Interviewer: One helical aspartate of the target, a trigger factor ribosome-binding domain-containing protein, is gripped by both chains of our starting antibody Fv.

The target sequence is: MTHGATATKEILMAMTLKLNVTFPLSIVVSSETIKDFQEAREEARKILADEKAKGRLKGETKYRVELLAGDKTDEQCFEQIYRQGIRECIKKDLAKEIAGSESRVRVGDVKVAFEAREVPEVELSERWTKTV

The starting Fv, numbered sequentially along each chain, is: VH: QVQLTESGPGLVAPSQSLSITCTVSGFSLTSDAVHWVRQPPGKGLEWLVVILSDGSTYYNSALKSRLSISKDNSKSQVFLKMNSLQTDDTAMYYCARLLAKEYWGQGTTLTVSS VL: DIELTQSPATLSVTPGDSVSLSCRASQSVGGFLHWYQQKSHESPRLLIKYGALLMSGIPSRFSGSGSGTDFTLSINSVETEDFGMYFCQQSHSGPRTFGGGTKLEIK

Here is the predicted structure of the unmutated complex.
């Protein structure tokens, strides 16, 4: 039975479903990516040591150079980079895939929590994080 | 000082096979990956293949059936082989170290012509 | 394979103009997008790594922004030495891929 077939003056209210989605992720960063990143951090530090180059930095490039040249660990820098990428992927791509013509999806603040690492190394699929 | 130098045959007839050598200095092939990239005249760049420090290889999927890569760590040499050459394989061929301190060879031209 | 679409194909400018070059990926590459400059008869030169990280020795008039699928290379006040080809390249997924390029030329 379609809603219109009964012709009742029923108040069909829009329904908002509020939910929180939590799921675990594991990201394996290749040794080649780590090495590349460490070299990139050296380059960022050279830029900050040059007052002329430092003074010309703008926008996102300024932020990225300051992050990489700063005192955070490699792990902390990767956490910030992956946090940004995951948040953008969820807001842009996942919301788009969930939304249909009959619904709208609004993604609030995406929280990404990193677990404290216990060594030893964990081997995982390279497809998620790595290209050489 | 890091240096990569390509050497190859220059001119090859269609249907034959190519072998190009990349000789590296200033870093060890047991430490760093080496990539191959080609560029047809007047066109863009096409990534071909990488060989990692541990010997693992990853190929451009469109060319995988015709490509192979190997290395000799003790000679600091990387070898690119390509079978069944066609005229559209004519390009500048580069080997490169693609880390943040990036180094490219100067390239070697391959012309596939009868 | 991840396709990178660069626009515009050609950008004609006068030295001193500020410009932006676009690179759009067919799927998310996260932050693993890099920018290269190539002048005639030269090997490519890395300008920007990880979307926004300026490489040592590259003039700070170059900057990058973006993540996911949409990336921008900006040149503040183009100089005559900046004319040439610009390529984006992704290293998120194998195989690595390059965009088709943007030619920056004098007006």
């Amino acid at each position: 039975m379609t809603h219109g077939a009964t012709a009742t003056k029923e108040i069909l209210m829009a329904m908002t479903l509020k939910l929180n989605v939590t799921f675990p992720l594991s990201i394996v960063v290749s040794s080649e990516t780590i090495k590349d990143f460490q070299e990139a951090r050296e380059e960022a530090r050279k830029i900050l040591a040059d007052e002329k180059a430092k003074g010309r930095l703008k926008g996102e490039t300024k932020y990225r150079v300051e992050l990489l040249a700063g005192d955070k660990t490699d792990e902390q820098c990767f956490e910030q980079i992956y946090r940004q990428g995951i948040r953008e992927c969820i807001k842009k791509d996942l919301a788009k895939e969930i939304a249909g013509s009959e619904s709208r999806v609004r993604v609030g603040d995406v929280k990404v929590a990193f677990e404290a690492r216990e060594v030893p190394e964990v081997e995982l699929s390279e497809r998620w994080t790595k290209t050489v | 000082q890091v240096q990569l130098t390509e050497s190859g045959p220059g001119l090859v007839a269609p249907s034959q096979s190519l072998s190009i050598t990349c000789t590296v200095s200033g870093f060890s092939l047991t430490s760093d990956a080496v990539h191959w990239v080609r560029q047809p005249p007047g066109k863009g760049l096409e990534w071909l293949v990488v060989i990692l420090s541990d010997g693992s290889t990853y190929y451009n999927s469109a060319l995988k059936s015709r490509l192979s890569i190997s290395k000799d760590n003790s000679k600091s040499q990387v070898f690119l082989k390509m079978n069944s050459l066609q005229t559209d394989d004519t390009a500048m061929y580069y080997c490169a170290r693609l880390l943040a301190k990036e180094y490219w060879g100067q390239g070697t031209t391959l012309t596939v012509s009868s | 394979d991840i396709e990178l679409t660069q626009s515009p194909a050609t950008l004609s400018v006068t030295p001193g103009d500020s410009v932006s070059l676009s690179c759009r990926a067919s799927q998310s590459v996260g932050g693993f997008l890099h920018w290269y400059q190539q002048k005639s008869h030269e090997s490519p030169r890395l300008l920007i790594k990880y979307g926004a990280l300026l490489m040592s020795g590259i003039p700070s008039r170059f900057s990058g922004s973006g993540s996911g699928t949409d990336f921008t290379l900006s040149i503040n006040s183009v100089e005559t030495e900046d004319f040439g080809m610009y390529f984006c390249q992704q290293s998120h997924s194998g195989p690595r891929t390059f965009g088709g390029g943007t030619k920056l030329e004098i007006k």

Designer: That is Asp36. Every structure and outcome here is a computer prediction, not a measurement.

Interviewer: The first step pairs heavy-chain S31D and A33G. Ser31's backbone hydrogen-bonds to target Lys35, and Ala33 grazes target Glu32. Is predicted binding left intact?

Designer: Yes, essentially untouched, so the parent sequence stays. Asp31 keeps the backbone bond, which needs no particular side chain. Gly33 loses contact, while heavy-chain Leu52 settles against Glu32.

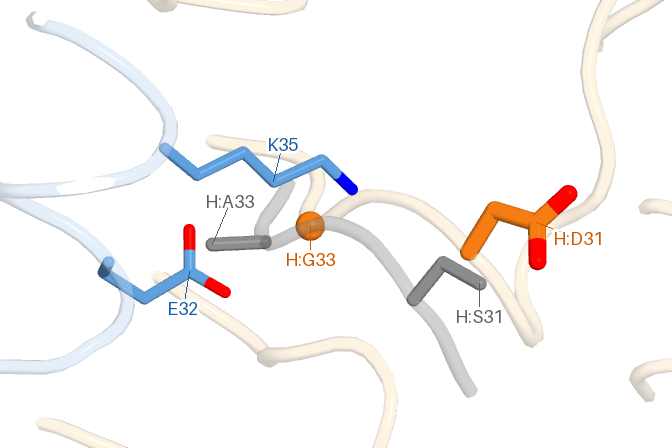
Heavy-chain S31D and A33G beside target Glu32 and Lys35, with old side chains gray, new ones orange and target residues blue. In every panel, a dashed line is a polar contact in that particular model; the text follows the consensus of the predictions, so the two can differ.

Interviewer: Now heavy-chain S31D comes with light-chain G30F, where glycine makes no steady contact. My colleague expects weaker binding than the parent sequence. Is that so?

Designer: No, predicted binding is far stronger, and both mutations carry forward. Phe30 lies against target Tyr82, Gly85 and Ile86. Asp31 keeps the same backbone bond, so covering that hydrophobic patch is the likelier cause.

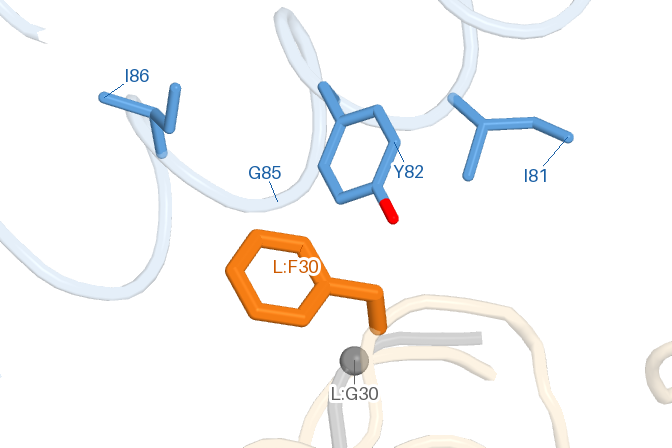
Light-chain G30F with target Ile81, Tyr82, Gly85 and Ile86.

Interviewer: Take heavy-chain D32S and L98F. Asp32 forms a salt bridge with target Lys35, and Leu98 brushes Asp36. Is predicted binding better, or not?

Designer: Not. It's worse. Ser32 only skims Glu32 and Lys35, and Phe98 adds no real contact. The missing charge pair probably matters.

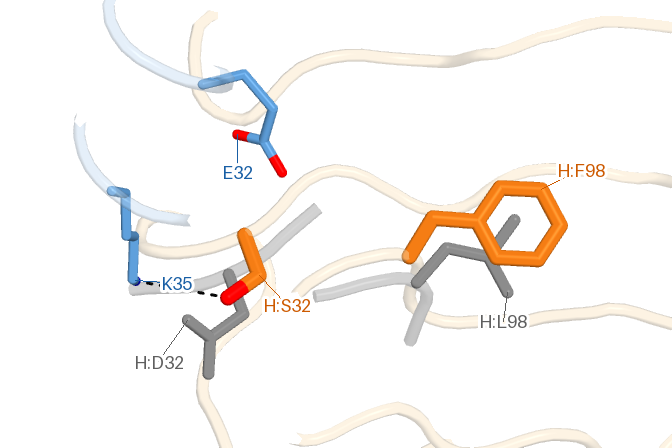
Heavy-chain D32S and L98F near target Glu32 and Lys35.

Interviewer: Heavy-chain A100H and light-chain L53W? Ala100 bonds to target Asp36 through its backbone and touches Glu39 and Ala40. Leu53 nestles among target Ala40, Ala44, Val65 and Leu68. Does modelled binding survive?

Designer: No, it is severely impaired. The Fv has no reliable placement, so new contacts are unknown. Either ring may be too bulky for these close quarters.

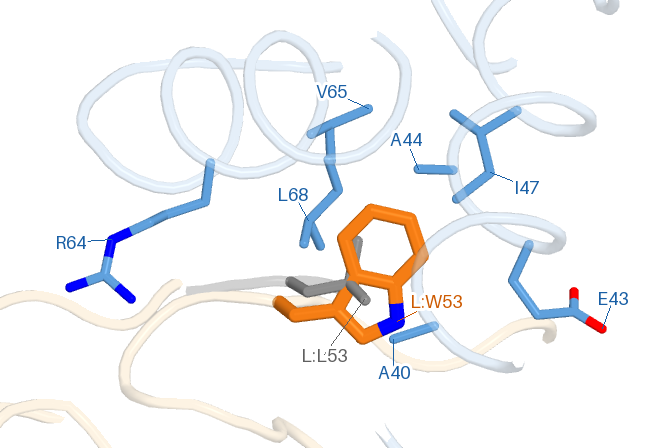
Light-chain L53W with target Ala40, Ala44, Val65 and Leu68.

Interviewer: Consider heavy-chain L99M and light-chain G31A. Leu99 rests on target Glu32, Lys35, Asp36 and Glu39, and Gly31 hardly reaches target Ile81. My colleague predicts a loss. Your opinion?

Designer: No, computed binding is stronger, and this becomes the parent sequence. Met99 keeps those contacts except Glu32, and Ala31 presses on Ile81. Its methyl plausibly extends the hydrophobic contact, though either mutation could be responsible.

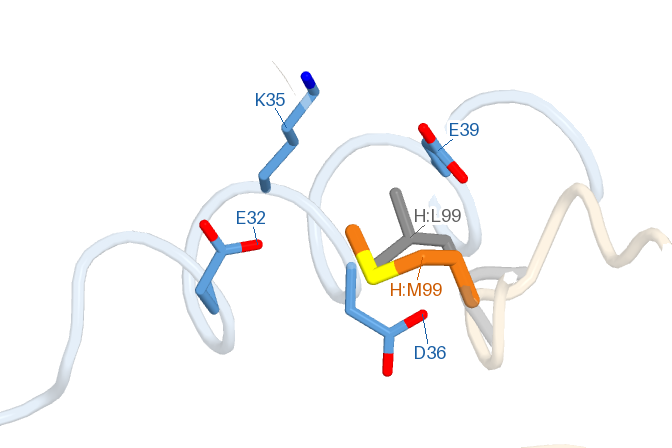
Heavy-chain L99M with target Glu32, Lys35, Asp36 and Glu39.

Interviewer: Next are heavy-chain A100S and K101M. Ala100 sits as before. Lys101 lies along target Glu39, bonds to it by the backbone, and pairs with Glu42. Better in the prediction, or not?

Designer: Not. It's worse. Ser100 preserves alanine's contacts, but Met101 scarcely meets Glu39. Losing the hold on those glutamates is the likely cost.

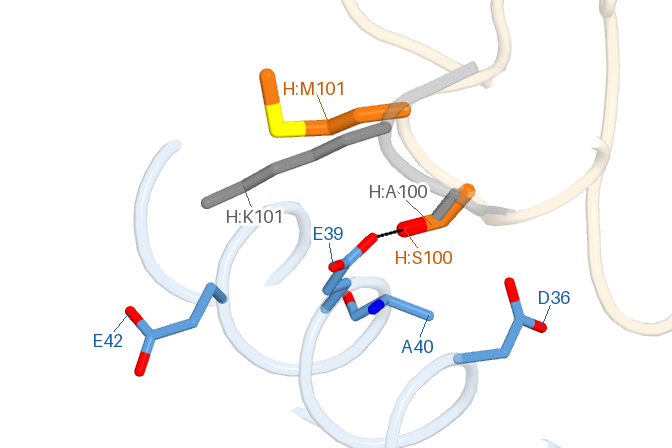
Heavy-chain A100S and K101M with target Asp36, Glu39, Ala40 and Glu42.

Interviewer: What about light-chain F30Y and F32D? Phe30 covers target Tyr82 and Gly85, and Phe32 covers Phe78, Ile81 and Tyr82. Is binding predicted to hold?

Designer: No, it falls sharply. The Fv shifts, Tyr30 only grazes Gly85 and Cys89, and Asp32 finds no steady partner. A carboxylate presumably suits this greasy surface poorly, though the hydroxyl may contribute too.

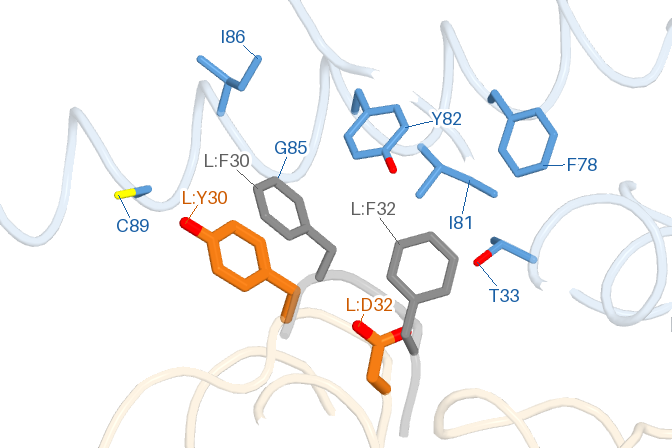
Light-chain F30Y and F32D with target Phe78, Ile81, Tyr82 and Gly85.

Interviewer: Heavy-chain A100S returns with K101Y, again replacing residues that contact target Asp36, Glu39, Ala40 and Glu42. Is my colleague right to expect poorer binding?

Designer: No, predicted binding is comparable, and the parent sequence stands. Ser100 adds hydrogen bonding to Asp36. Tyr101 keeps the Glu39 backbone bond, spreads over Glu39, Glu42 and Glu43, and bonds to Glu43's backbone. Tyrosine outdoes methionine beside the same serine, suggesting that broad contact can replace the charge.

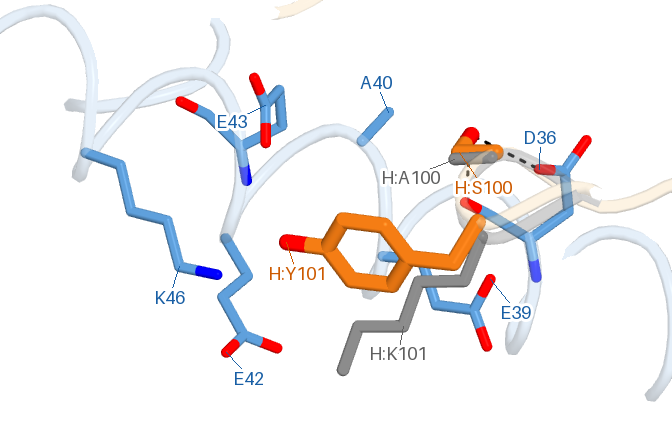
Heavy-chain A100S and K101Y with target Asp36, Glu39, Glu42 and Glu43.

Interviewer: Then heavy-chain M99Q and light-chain P95V. Met99 spans target Lys35, Asp36 and Glu39, while Pro95 has no steady contact. Is computed binding better, or not?

Designer: Not. It's worse. Gln99 retains only Asp36, and Val95 stays clear. The polar amide may lie less well along the helix, but removing proline could also disturb its loop.

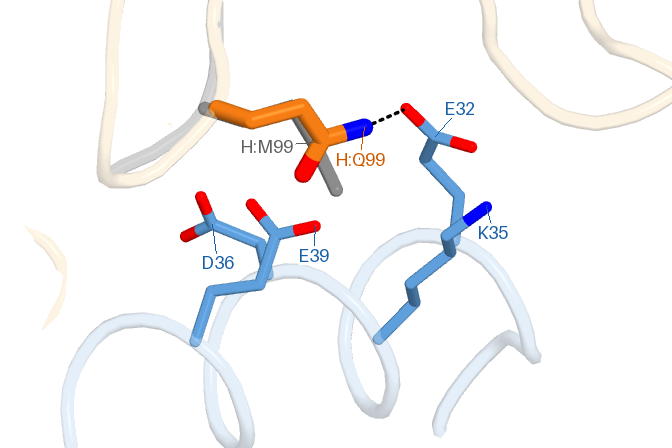
Heavy-chain M99Q with target Lys35, Asp36 and Glu39.

Interviewer: Heavy-chain K101G and light-chain F30V replace the lysine on target Glu39 and Glu42 and the ring on Tyr82 and Gly85. Is modelled binding preserved?

Designer: No, it drops steeply. Gly101 keeps just the backbone bond, Val30 reaches only Tyr82, and light-chain Ala31 and Phe32 lose Ile81. Both replacements seem too small.

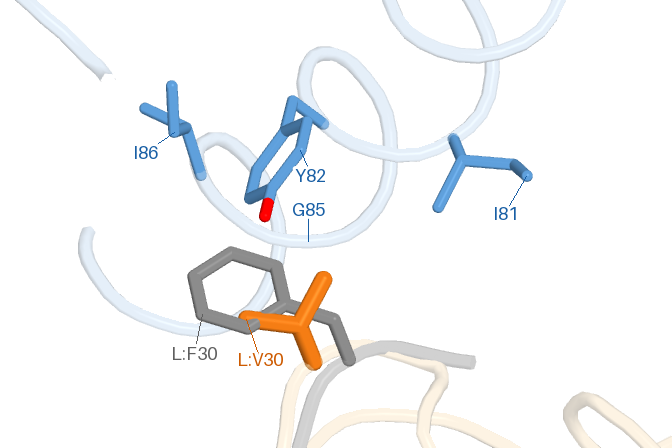
Light-chain F30V with target Ile81, Tyr82, Gly85 and Ile86.

Interviewer: In heavy-chain A33L and R97N, Ala33 grazes target Glu32, while Arg97 pairs with Glu39 but sits near the like-charged Lys35. My colleague expects weaker binding. Do you agree?

Designer: Yes, the prediction sides with your colleague. Leu33 now leans on Glu32, but Asn97 loses contact, and heavy-chain Met99 slips off Glu39. The salt bridge apparently outweighs the repulsion.

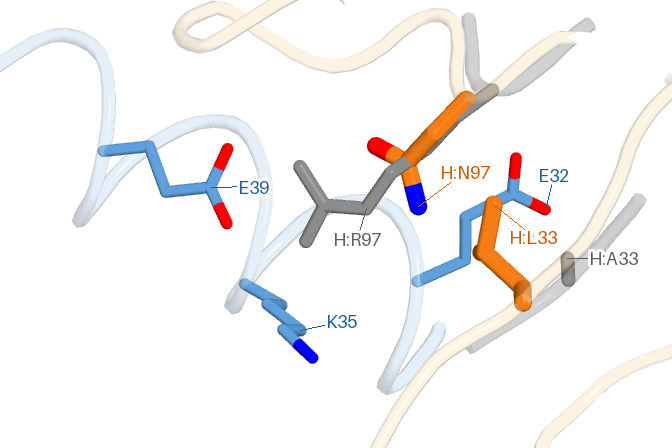
Heavy-chain R97N and A33L with target Glu32, Lys35 and Glu39.

Interviewer: Try heavy-chain M99H and light-chain Y50N. Met99 spans target Lys35, Asp36 and Glu39. Tyr50 hydrogen-bonds to target Asp36, Phe37 and Arg64, and lies against Phe37 and Ala40. Is predicted binding better, or not?

Designer: Not. It's much worse. His99 keeps methionine's partners, whereas Asn50 keeps only the backbone bond to Arg64. That points toward the lost tyrosine ring and hydroxyl, without clearing the histidine.

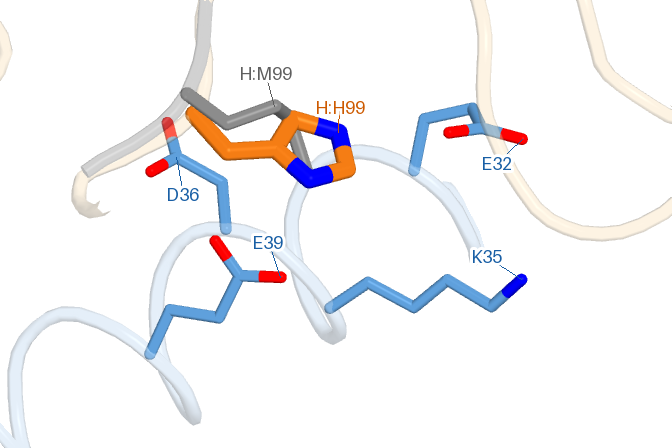
Heavy-chain M99H with target Lys35, Asp36 and Glu39.

Interviewer: And heavy-chain K101R with light-chain A52T? Lys101 holds target Glu39 and Glu42. Ala52 touches target Glu60 and Arg64 and bonds to Thr61 by its backbone. Does computed binding stay intact?

Designer: No, it weakens. Arg101 pairs with Glu39, Glu42 and Glu43, but approaches target Lys46. Thr52 trades the Thr61 bond for one to Arg64, which light-chain Tyr50 loses. Repulsion or crowding by threonine might offset the extra salt bridges; the contacts don't settle it.

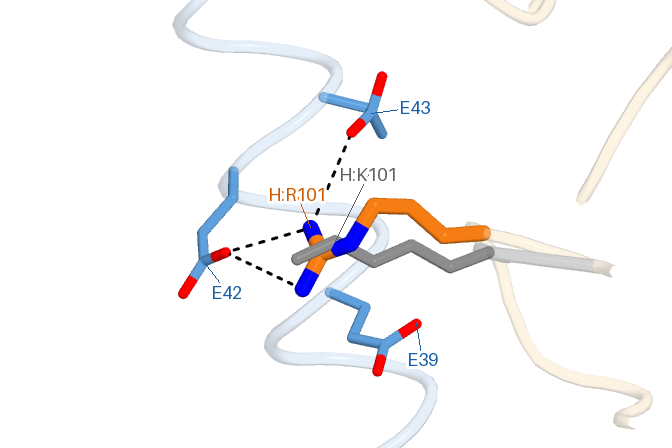
Heavy-chain K101R with target Glu39, Glu42 and Glu43.

Interviewer: With light-chain L54M and S56M, the old residues only brush target Ile47 and Glu43, respectively. My colleague suspects poorer binding. Is that true?

Designer: No, predicted binding is comparable, so neither is kept. Met54 still skims Ile47, while Met56 meets Ile47 and Asp50 and makes a backbone bond to Glu43. These contacts may be too peripheral to matter.

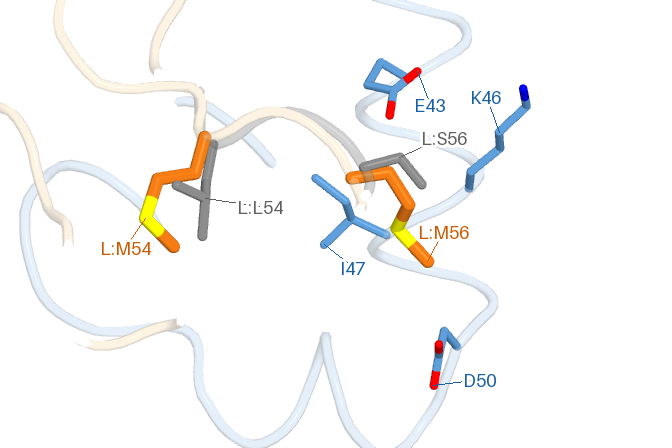
Light-chain S56M and L54M with target Glu43, Ile47 and Asp50.

Interviewer: Take heavy-chain S53A and A100E. Ser53 hydrogen-bonds to target Glu32, and Ala100 sits against Asp36, Glu39 and Ala40. Is modelled binding better, or not?

Designer: Not. It's far worse. Ala53 loses its bond, Glu100 brings negative charge beside Glu39, and heavy-chain Arg97 and Lys101 lose their bonds to that glutamate. Repulsion probably adds to the cost of the missing hydroxyl.

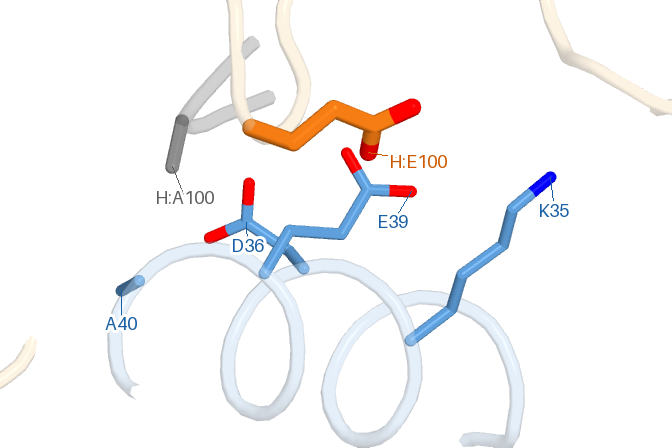
Heavy-chain A100E with target Lys35, Asp36, Glu39 and Ala40.

Interviewer: Which design ranks best overall?

Designer: The one carrying heavy-chain S31D and L99M with light-chain G30F and G31A. It is predicted to bind far better than the start, with a confidently modelled interface.

Its sequence is: VH: QVQLTESGPGLVAPSQSLSITCTVSGFSLTDDAVHWVRQPPGKGLEWLVVILSDGSTYYNSALKSRLSISKDNSKSQVFLKMNSLQTDDTAMYYCARLMAKEYWGQGTTLTVSS VL: DIELTQSPATLSVTPGDSVSLSCRASQSVFAFLHWYQQKSHESPRLLIKYGALLMSGIPSRFSGSGSGTDFTLSINSVETEDFGMYFCQQSHSGPRTFGGGTKLEIK

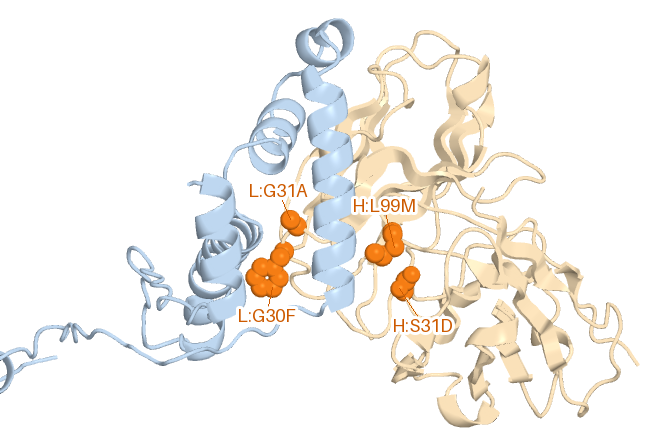
The final complex, with the target pale blue, the binder pale orange and side chains that differ from the start as orange spheres.

Interviewer: So what does this target want?

Designer: Mutations come in pairs, so individual preferences are inferred. The predictions favor phenylalanines at light-chain 30 and 32, with alanine between, over the target's hydrophobic patch around Ile81 and Tyr82. They favor keeping light-chain Tyr50 at Asp36, Ala52 against Glu60 and Arg64, and Leu53 among the nonpolar side chains.

On the heavy chain, they favor Asp32 opposite Lys35, Arg97 opposite Glu39, methionine or leucine at 99, a small uncharged residue at 100, and lysine or perhaps tyrosine at 101. They disfavor bulky rings near target Ala40, negative charge beside Glu39 or on the hydrophobic patch, and trimming the side chains that carry these contacts.